Q: The target is bacterial 4-oxalocrotonate tautomerase: MPFVNIRIVKEVIAADPAGKKADIAKKVTAAIMDATGLSNDDVWVVFEEVNARDWYVGGTDVETLRKG

The starting antibody Fv, numbered sequentially along each chain: VH: DVQLKQSGSSLVQPSQSLSVTCTVSGFSLTDYSVHWVRQSPGKGLEWLGVIYAGGRLYYNAAFISRLSITKDNSKSQVFFKMNSLQARDTAIYYCARESIDEFYFIRIDYWGQGTSVTVSS VL: DIQVTQTPSSLSASLGGKVTITCKTSQDIDNYVAWYQHKPGKGPRLLIHYTDRLEPGIPSRFSGSGSGRDYSFSISNLEPEDIATYYCLQYYDSYTFGGGTKLEIK

A model of the two together, with the target as the first chain:
């Protein structure tokens, strides 16, 4: 049973979190079904939302990098 | 270089439909989402809906039965339609671009000039 | 639906002064608030996103703060060009503008 774990910065899905996650899950599930022949019930998708402050690039968090 | 230009003002009879075209330049509709917002004397700014870069729609629940947003990516045009207008729908209607920067902050940053719509009572 | 209550509905203040506008929401919105300036004959102008992030080109006399359900926007050192209507926008779930604040300068 394929398991897809998606970590995403919360702001990317802001304003439409339920709608955007549902759309992503549908499209990811369809891609795996098309490639493998598995049924949609065999594909599990889990979202983990991460704050920009908790996302680090080269030792600096994304909130700080945006400020310049 | 980023511009959103809207079709001109309208006088609409009650129960008729409004159509507004937003023609964009300086960016591609395949890369950016476009929102519709109105400003009315009684309610100020009010969000109506969005068409995402990929074509998915998300409407304000209060307007979902009356709204239709479509686009033509090759013509750089977004089309807004609202049915069954009443006097309270008199407003200035705006299209606006949503951008996401390299750090994933979402902003509705560039706005059209507005289309004034008057619904006769 | 997330309710947004913006206060006050209008303000009158002196040049060089400071004003503060507040938005309260019906639930926690995790700092997903933006502030817009709207002048007659023009489209709204984004000033601040994500509570306190100034847009490029916006003077530092504009500021934002808050958390949870309570958010504030301030203009210090008021100038004549600041005459406008100001709106908060919550974008945690759907999009909801506050009722607006009309700023006049004496």
């Amino acid at each position: 049973m394929p398991f897809v774990n998606i970590r995403i910065v919360k702001e990317v899905i802001a304003a439409d979190p339920a709608g955007k996650k549902a759309d992503i899950a549908k499209k990811v599930t369809a891609a795996i079904m098309d490639a493998t022949g598995l049924s949609n019930d065999d594909v599990w998708v889990v979202f983990e939302e991460v704050n920009a402050r908790d996302w680090y690039v080269g030792g600096t968090d994304v909130e700080t990098l945006r400020k310049g | 270089d980023v511009q959103l230009k809207q079709s001109g003002s309208s006088l609409v009879q009650p129960s008729q439909s409004l159509s507004v075209t937003c023609t964009v330049s300086g960016f591609s509709l395949t890369d950016y989402s476009v929102h519709w917002v109105r400003q009315s004397p009684g309610k100020g700014l009010e969000w109506l809906g969005v068409i995402y870069a990929g074509g998915r729609l998300y409407y304000n629940a209060a307007f979902i039965s009356r709204l239709s947003i479509t686009k033509d990516n090759s013509k750089s045009q977004v089309f807004f339609k609202m049915n069954s207008l009443q006097a309270r729908d008199t407003a200035i209607y705006y299209c606006a671009r949503e951008s996401i920067d390299e750090f994933y902050f979402i902003r509705i940053d560039y706005w059209g000039q507005g289309t004034s719509v008057t619904v006769s009572s | 639906d997330i309710q947004v209550t913006q206060t006050p509905s209008s303000l009158s203040a002196s040049l060089g002064g400071k004003v503060t506008i507040t938005c309260k929401t019906s639930q926690d919105i995790d700092n997903y608030v933006a502030w817009y300036q709207h002048k007659p004959g023009k489209g709204p102008r984004l000033l601040i996103h994500y509570t306190d992030r100034l847009e490029p080109g916006i003077p530092s006399r504009f500021s934002g703060s808050g958390s949870g359900r309570d958010y504030s926007f301030s203009i210090s050192n008021l100038e004549p060009e600041d005459i406008a209507t100001y709106y908060c926008l919550q974008y945690y779930d759907s999009y909801t503008f506050g009722g607006g604040t009309k700023l006049e300068i004496k």

A: All structures and binding outcomes here are computed from models of the complex, not measured.

Q: What do VL Y91N and D93G do? Tyr91 shares a backbone hydrogen bond with target Ala15, while Asp93 grazes Ala15 and Pro17.

A: The pair is predicted to weaken binding, and no reliable pose emerges. Losing the ring and adding a flexible glycine may loosen CDR-L3.

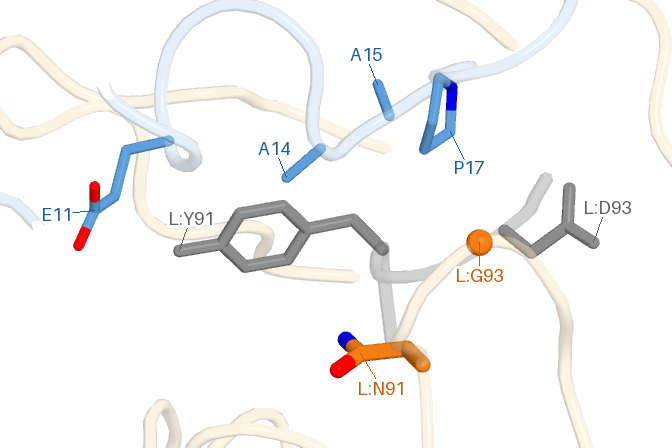
VL Y91N and D93G near target Ala15 and Pro17, with old side chains gray, new ones orange and target residues blue. Each close-up shows one of several predicted models, with close polar atoms joined by dashes; the text follows the consensus of the predictions, so the two can differ.

Q: And VH F103W, I106R and R107L? Phe103 rests on target Leu65 and Arg66, Ile106 brushes the Val12 region, and Arg107 has no lasting contact.

A: This variant is predicted to be damaging. Its placement is uncertain, but a charge at 106 may suit the nonpolar Val12 poorly.

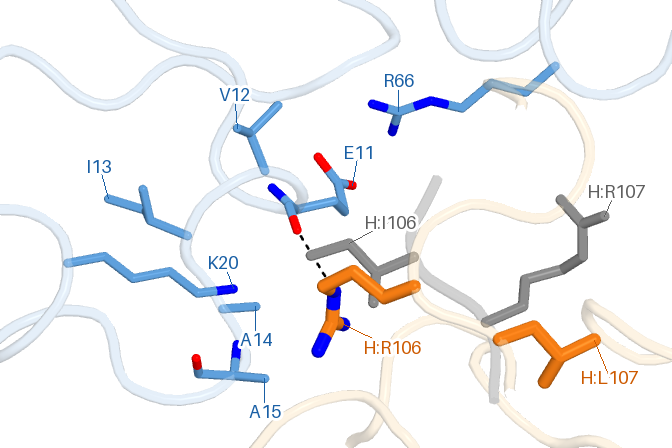
VH I106R and R107L near target Glu11, Val12 and Lys20.

Q: What about VH Y52A and R56K with VL Y32N? Tyr52 hydrogen-bonds to target Asp16, Arg56 forms salt bridges with Asp16 and Asp23, and Tyr32 lies against Glu11 and Ala14.

A: A weaker binder is expected, with no settled pose. Removing the tyrosine rings probably costs packing.

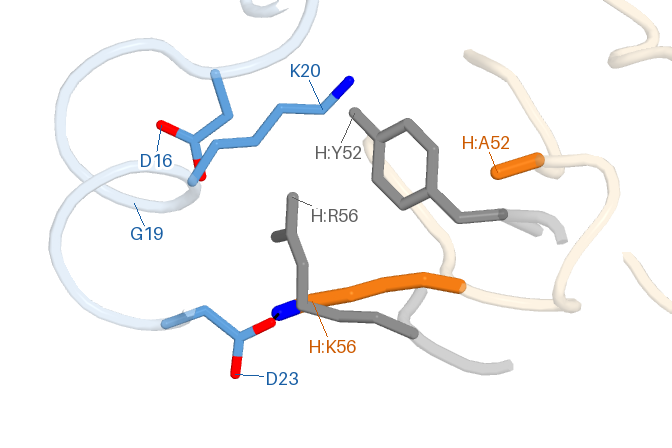
VH Y52A and R56K near target Asp16, Lys20 and Asp23.

Q: Suppose VH R56K comes with VL H49Y and Y95I? Arg56 pairs with those aspartates, framework His49 has no stable contact, and Tyr95 leans on target Ala15.

A: These substitutions are predicted to weaken binding. Lysine keeps the charge, but without a trustworthy pose the cause stays open.

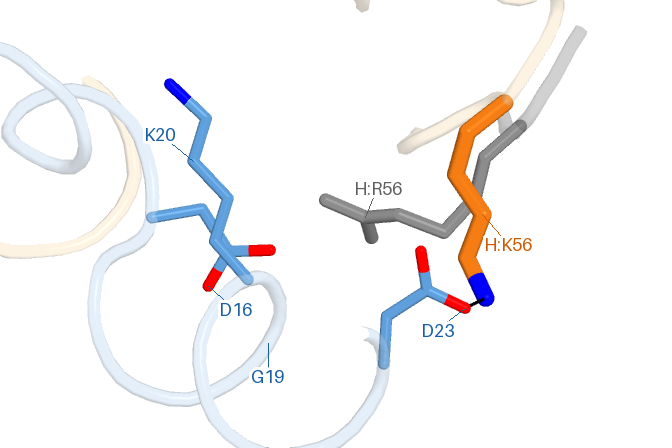
VH R56K near target Asp16 and Asp23.

Q: How do VL R53F and S94G fare? Arg53 lies against target Lys67, and Ser94 bonds to Ala15 backbone to backbone.

A: They are predicted to be advantageous, and this variant becomes the parent sequence. Phe53 packs on target Arg66, Gly94 keeps the backbone bond, and VH Phe105 reaches target Ala52. Removing a positive charge beside a basic helix may help, though neither substitution is isolated.

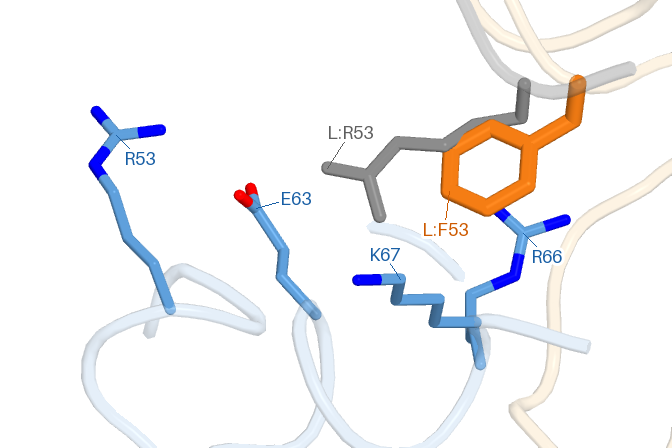
VL R53F near target Arg66 and Lys67.

Q: What follows from VH Y104N and VL G94L? Tyr104 covers target Val12, and Gly94 bonds to the backbone of Ala15.

A: Predicted binding weakens sharply, and the pose is unresolved. Asparagine may leave Val12 uncovered, and leucine may crowd the backbone contact.

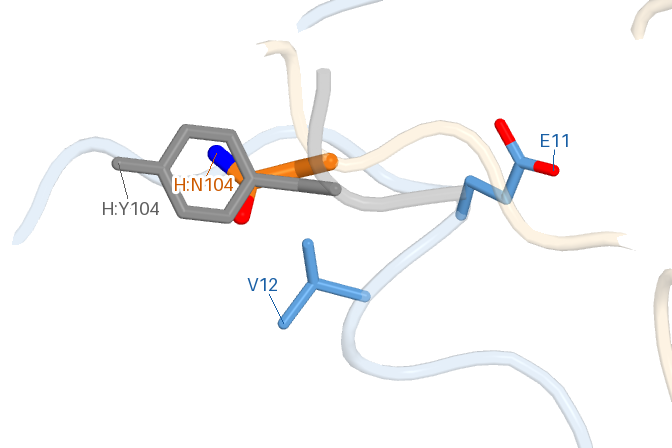
VH Y104N near target Glu11 and Val12.

Q: And VL Y32K with G94I? Tyr32 packs on target Glu11 and Ala14 and hydrogen-bonds to the Glu11 backbone; Gly94 holds Ala15.

A: The pair is predicted to be highly damaging, leaving no dependable pose. Bulk at 94 is again a suspect, as is lysine near target Lys10.

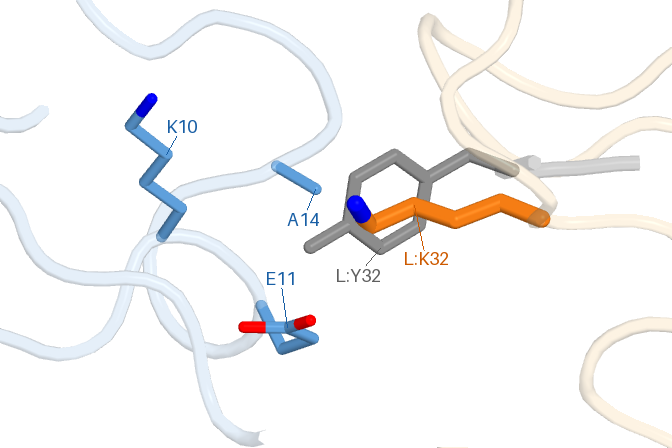
VL Y32K near target Lys10, Glu11 and Ala14.

Q: What of VH Y52K and F103Q? Tyr52 touches target Asp16 and Lys20, and Phe103 sits on Val62, Leu65 and Arg66.

A: A much weaker binder is expected. The complex cannot be modelled convincingly, but flexible polar side chains plausibly replace the rings' packing poorly.

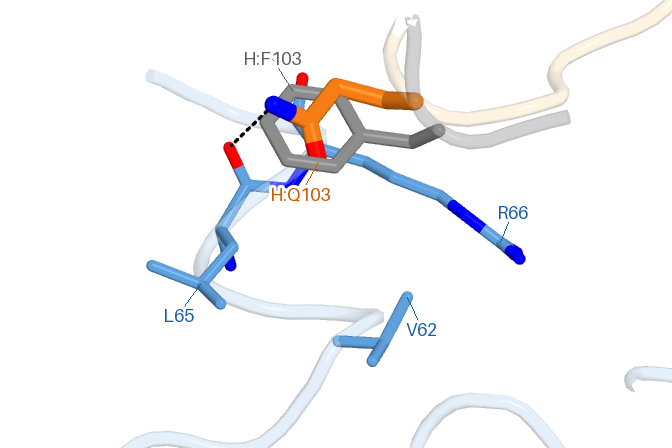
VH F103Q near target Val62, Leu65 and Arg66.

Q: How about VH F103W and Y104F? Phe103 meets that same helix, and Tyr104 covers target Val12.

A: They are predicted to strengthen binding, and both enter the parent sequence. The new rings keep the same partners. A broader ring at 103 and a less polar one at 104 may suit these largely hydrophobic surfaces. The earlier loss with F103W may therefore reflect its companion substitutions.

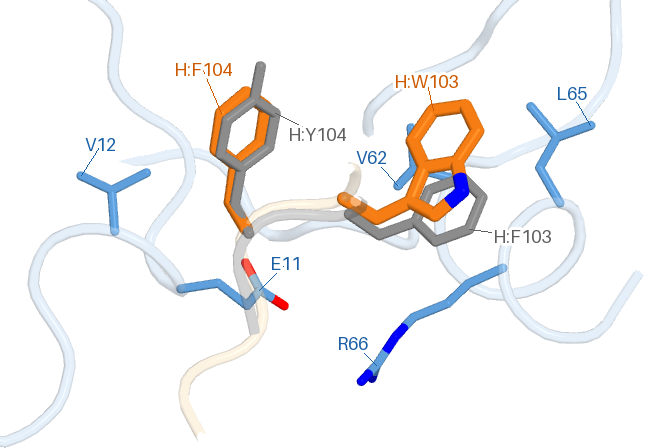
VH F103W and Y104F near target Val12, Val62, Leu65 and Arg66.

Q: What do VH R56L and Y58L do? Arg56 forms salt bridges with target Asp16 and Asp23, and Tyr58 rests on Asp16.

A: Together they are predicted to be severely damaging, with no credible pose. The salt bridges are presumably lost without compensation.

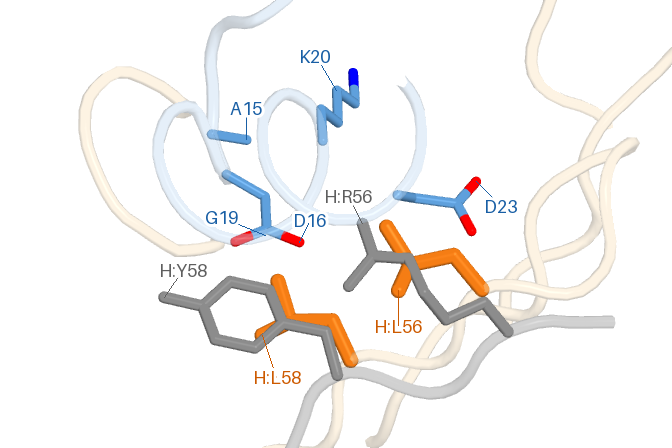
VH R56L and Y58L near target Asp16 and Asp23.

Q: And VH Y58M and I106F with VL F53D? Tyr58 touches target Asp16, Ile106 touches Val12, and Phe53 lies along Arg66 and Lys67.

A: This variant is expected to be a weaker binder. Met58 and Phe106 keep those partners, and Asp53 forms salt bridges with Arg66 and Lys67. However, Arg66 loses its salt bridge to VH Asp101 and hydrogen bond to VL His49, so the new pairing may merely displace existing ones.

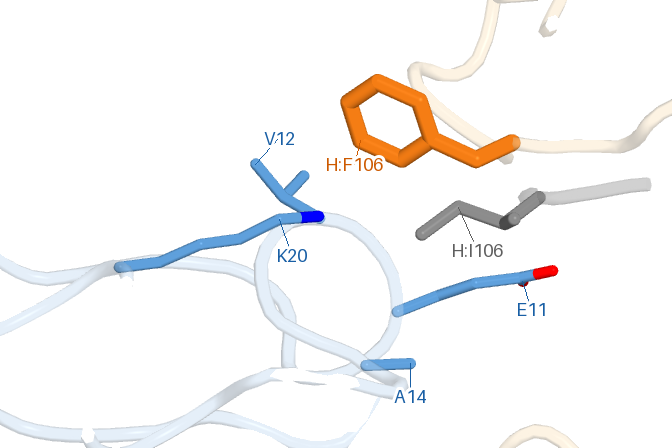
VH I106F near target Val12 and Ala14.

Q: What about VH W103F and F105Y with VL F53K? Trp103 packs on target Val62, Leu65 and Arg66, Phe105 on Glu11, Ala52 and Arg66, and Phe53 on Arg66 and Lys67.

A: The set is predicted to weaken binding. Phe103 keeps its partners, while Tyr105 hydrogen-bonds to Arg66 but leaves Glu11 and Ala52. Lys53 makes no lasting contact, perhaps repelled by the basic helix, and VH Asp101 and VL His49 lose their bonds to Arg66.

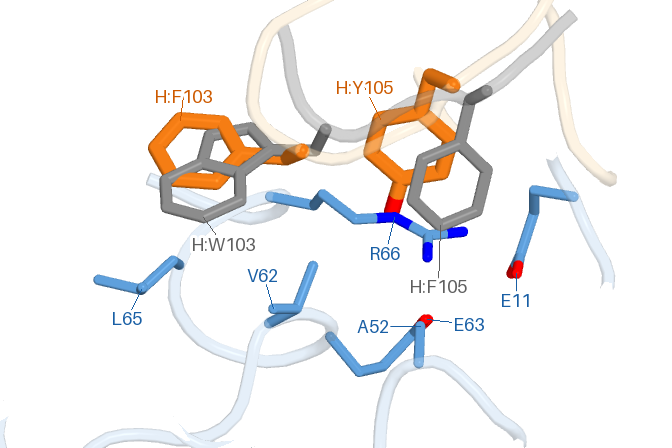
VH W103F and F105Y near target Glu11, Leu65 and Arg66.

Q: Suppose VH R56L comes with E102R? Arg56 pairs with target Asp16 and Asp23, while Glu102 has no steady partner.

A: A far weaker binder is expected. Leu56 packs on target Lys20 and Asp23, and Arg102 finds no partner. The Arg56 salt bridges vanish, as do the bonds from VH Tyr52 to Asp16 and VH Asp101 to Arg66, probably outweighing the new packing.

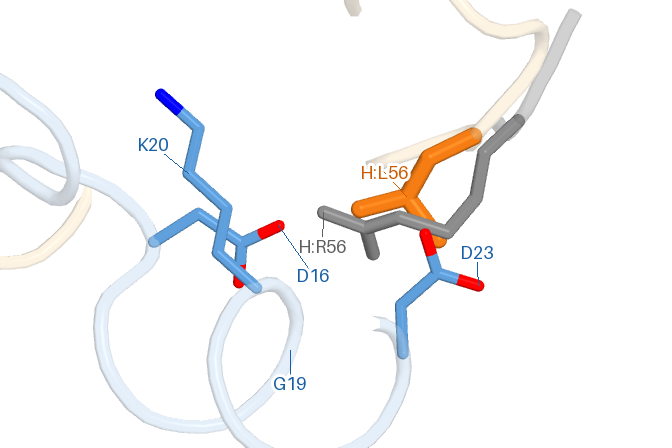
VH R56L near target Asp16, Lys20 and Asp23.

Q: How do VH S33D and Y58L fare? Ser33 makes no persistent contact, and Tyr58 rests on target Asp16.

A: They are predicted to be damaging. Asp33 also lacks a partner and Leu58 still touches Asp16, so the contacts do not explain the loss.

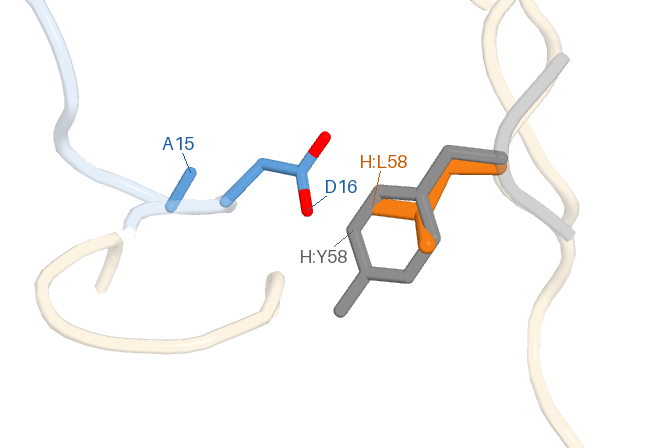
VH Y58L near target Ala15 and Asp16.

Q: And VH S33D, R56L and Y58L together? Ser33 has no steady partner, Arg56 pairs with target Asp16 and Asp23, and Tyr58 touches Asp16.

A: This variant is predicted to strengthen binding greatly and becomes the parent sequence. The pose shifts: Leu56 packs on target Ala22, Asp23 and Lys26, and Leu58 stays on Asp16. Hydrogen bonds involving the backbone link VH Gly54 and Leu56 to Asp23, and VH Thr30 to target Lys27, although the salt bridge from VH Asp101 to Arg66 is lost.

Both pairs tried from this trio lose ground, so the gain seems cooperative, perhaps through a closer fit along the Asp23 helix. Asp33 sits near the like-charged Asp23, and the contacts leave its benefit unexplained.

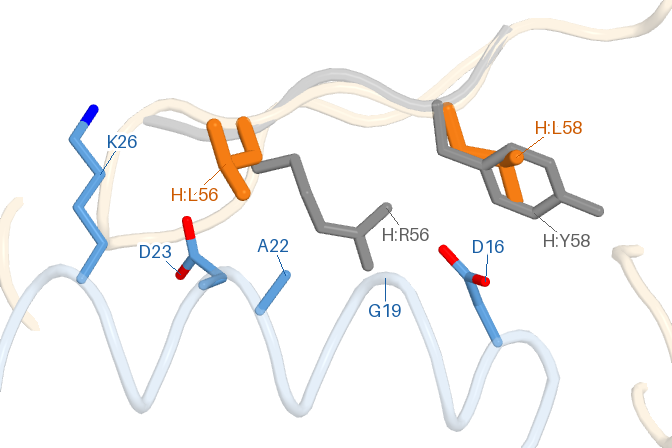
VH R56L and Y58L near target Asp16, Ala22, Asp23 and Lys26, with the old binder laid onto the new pose.

Q: What do VH T30L and Y52E do? Thr30 has a backbone hydrogen bond with target Lys27; Tyr52 hydrogen-bonds to Asp16 and packs on Gly19, Lys20 and Asp23.

A: They are predicted to be very damaging, and no clear pose forms. Glutamate likely sacrifices ring packing while bringing negative charge between the aspartates.

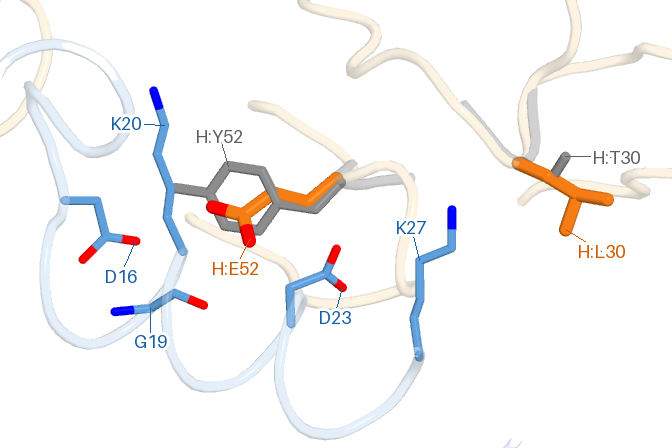
VH T30L and Y52E near target Asp16, Asp23 and Lys27, with the variant laid onto the parent sequence's pose.

Q: And VH L58P with VL Y91E? Leu58 touches target Asp16; Tyr91 packs on Ala14 and bonds to the backbone of Ala15.

A: Predicted binding falls steeply, with the placement in doubt. Proline may distort CDR-H2, and glutamate may suit the nonpolar alanines poorly.

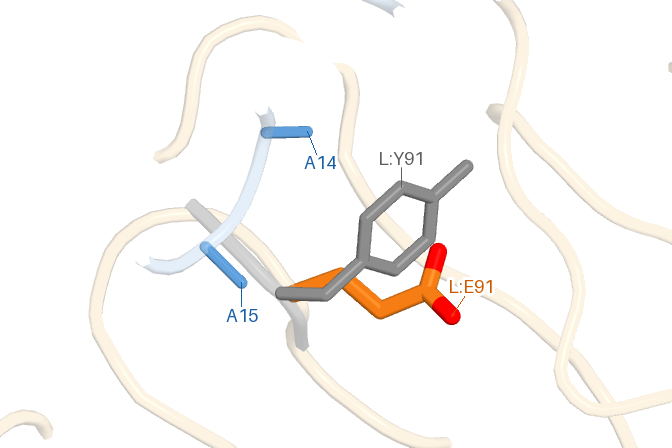
VL Y91E near target Ala14 and Ala15, with the variant laid onto the parent sequence's pose.

Q: Which design comes out best?

A: The one carrying VH S33D, R56L, Y58L, F103W and Y104F with VL R53F and S94G. It has a confidently modelled interface and is expected to be a much stronger binder than the start.

Its sequence: VH: DVQLKQSGSSLVQPSQSLSVTCTVSGFSLTDYDVHWVRQSPGKGLEWLGVIYAGGLLLYNAAFISRLSITKDNSKSQVFFKMNSLQARDTAIYYCARESIDEWFFIRIDYWGQGTSVTVSS VL: DIQVTQTPSSLSASLGGKVTITCKTSQDIDNYVAWYQHKPGKGPRLLIHYTDFLEPGIPSRFSGSGSGRDYSFSISNLEPEDIATYYCLQYYDGYTFGGGTKLEIK

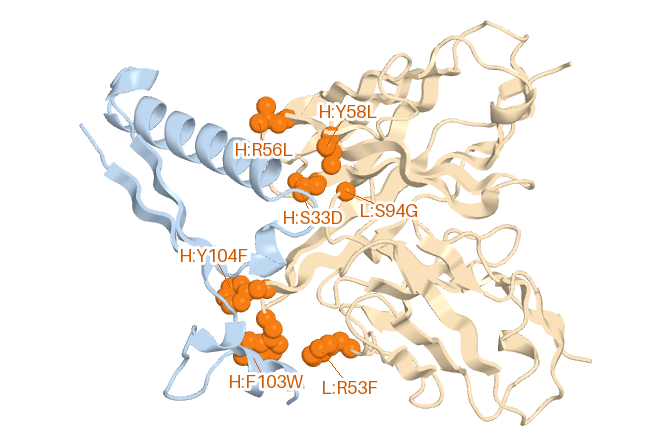
The final complex, with the target pale blue, the binder pale orange and side chains that differ from the start as orange spheres.

Q: What does this target want from a binder?

A: The predictions favor aromatic and nonpolar side chains in CDR-H3: VH Trp103 on target Leu65 and Arg66, Phe104 on Val9, Val12, Trp55 and Val62, Phe105 on Glu11 and Arg66, and Ile106 on Val12 and Ala14. Beside target Arg66, they favor phenylalanine at VL 53.

Around target Glu11 to Ala15, they favor tyrosines at VL 32, 91 and 95, with a small residue at VL 94 making a backbone bond. Along target Asp16 to Lys27, they favor VH Tyr52 and backbone hydrogen bonds from CDR-H2, with VH Glu98 pairing with Lys20. Leucines at VH 56 and 58 pay off only when combined with VH Asp33.

Since substitutions always come in groups, individual roles remain inferences. The patterns to avoid are bulk at VL 94, charge at VL 53, polar or tiny replacements for the contacting rings, and removing VH Arg56 without the accompanying changes.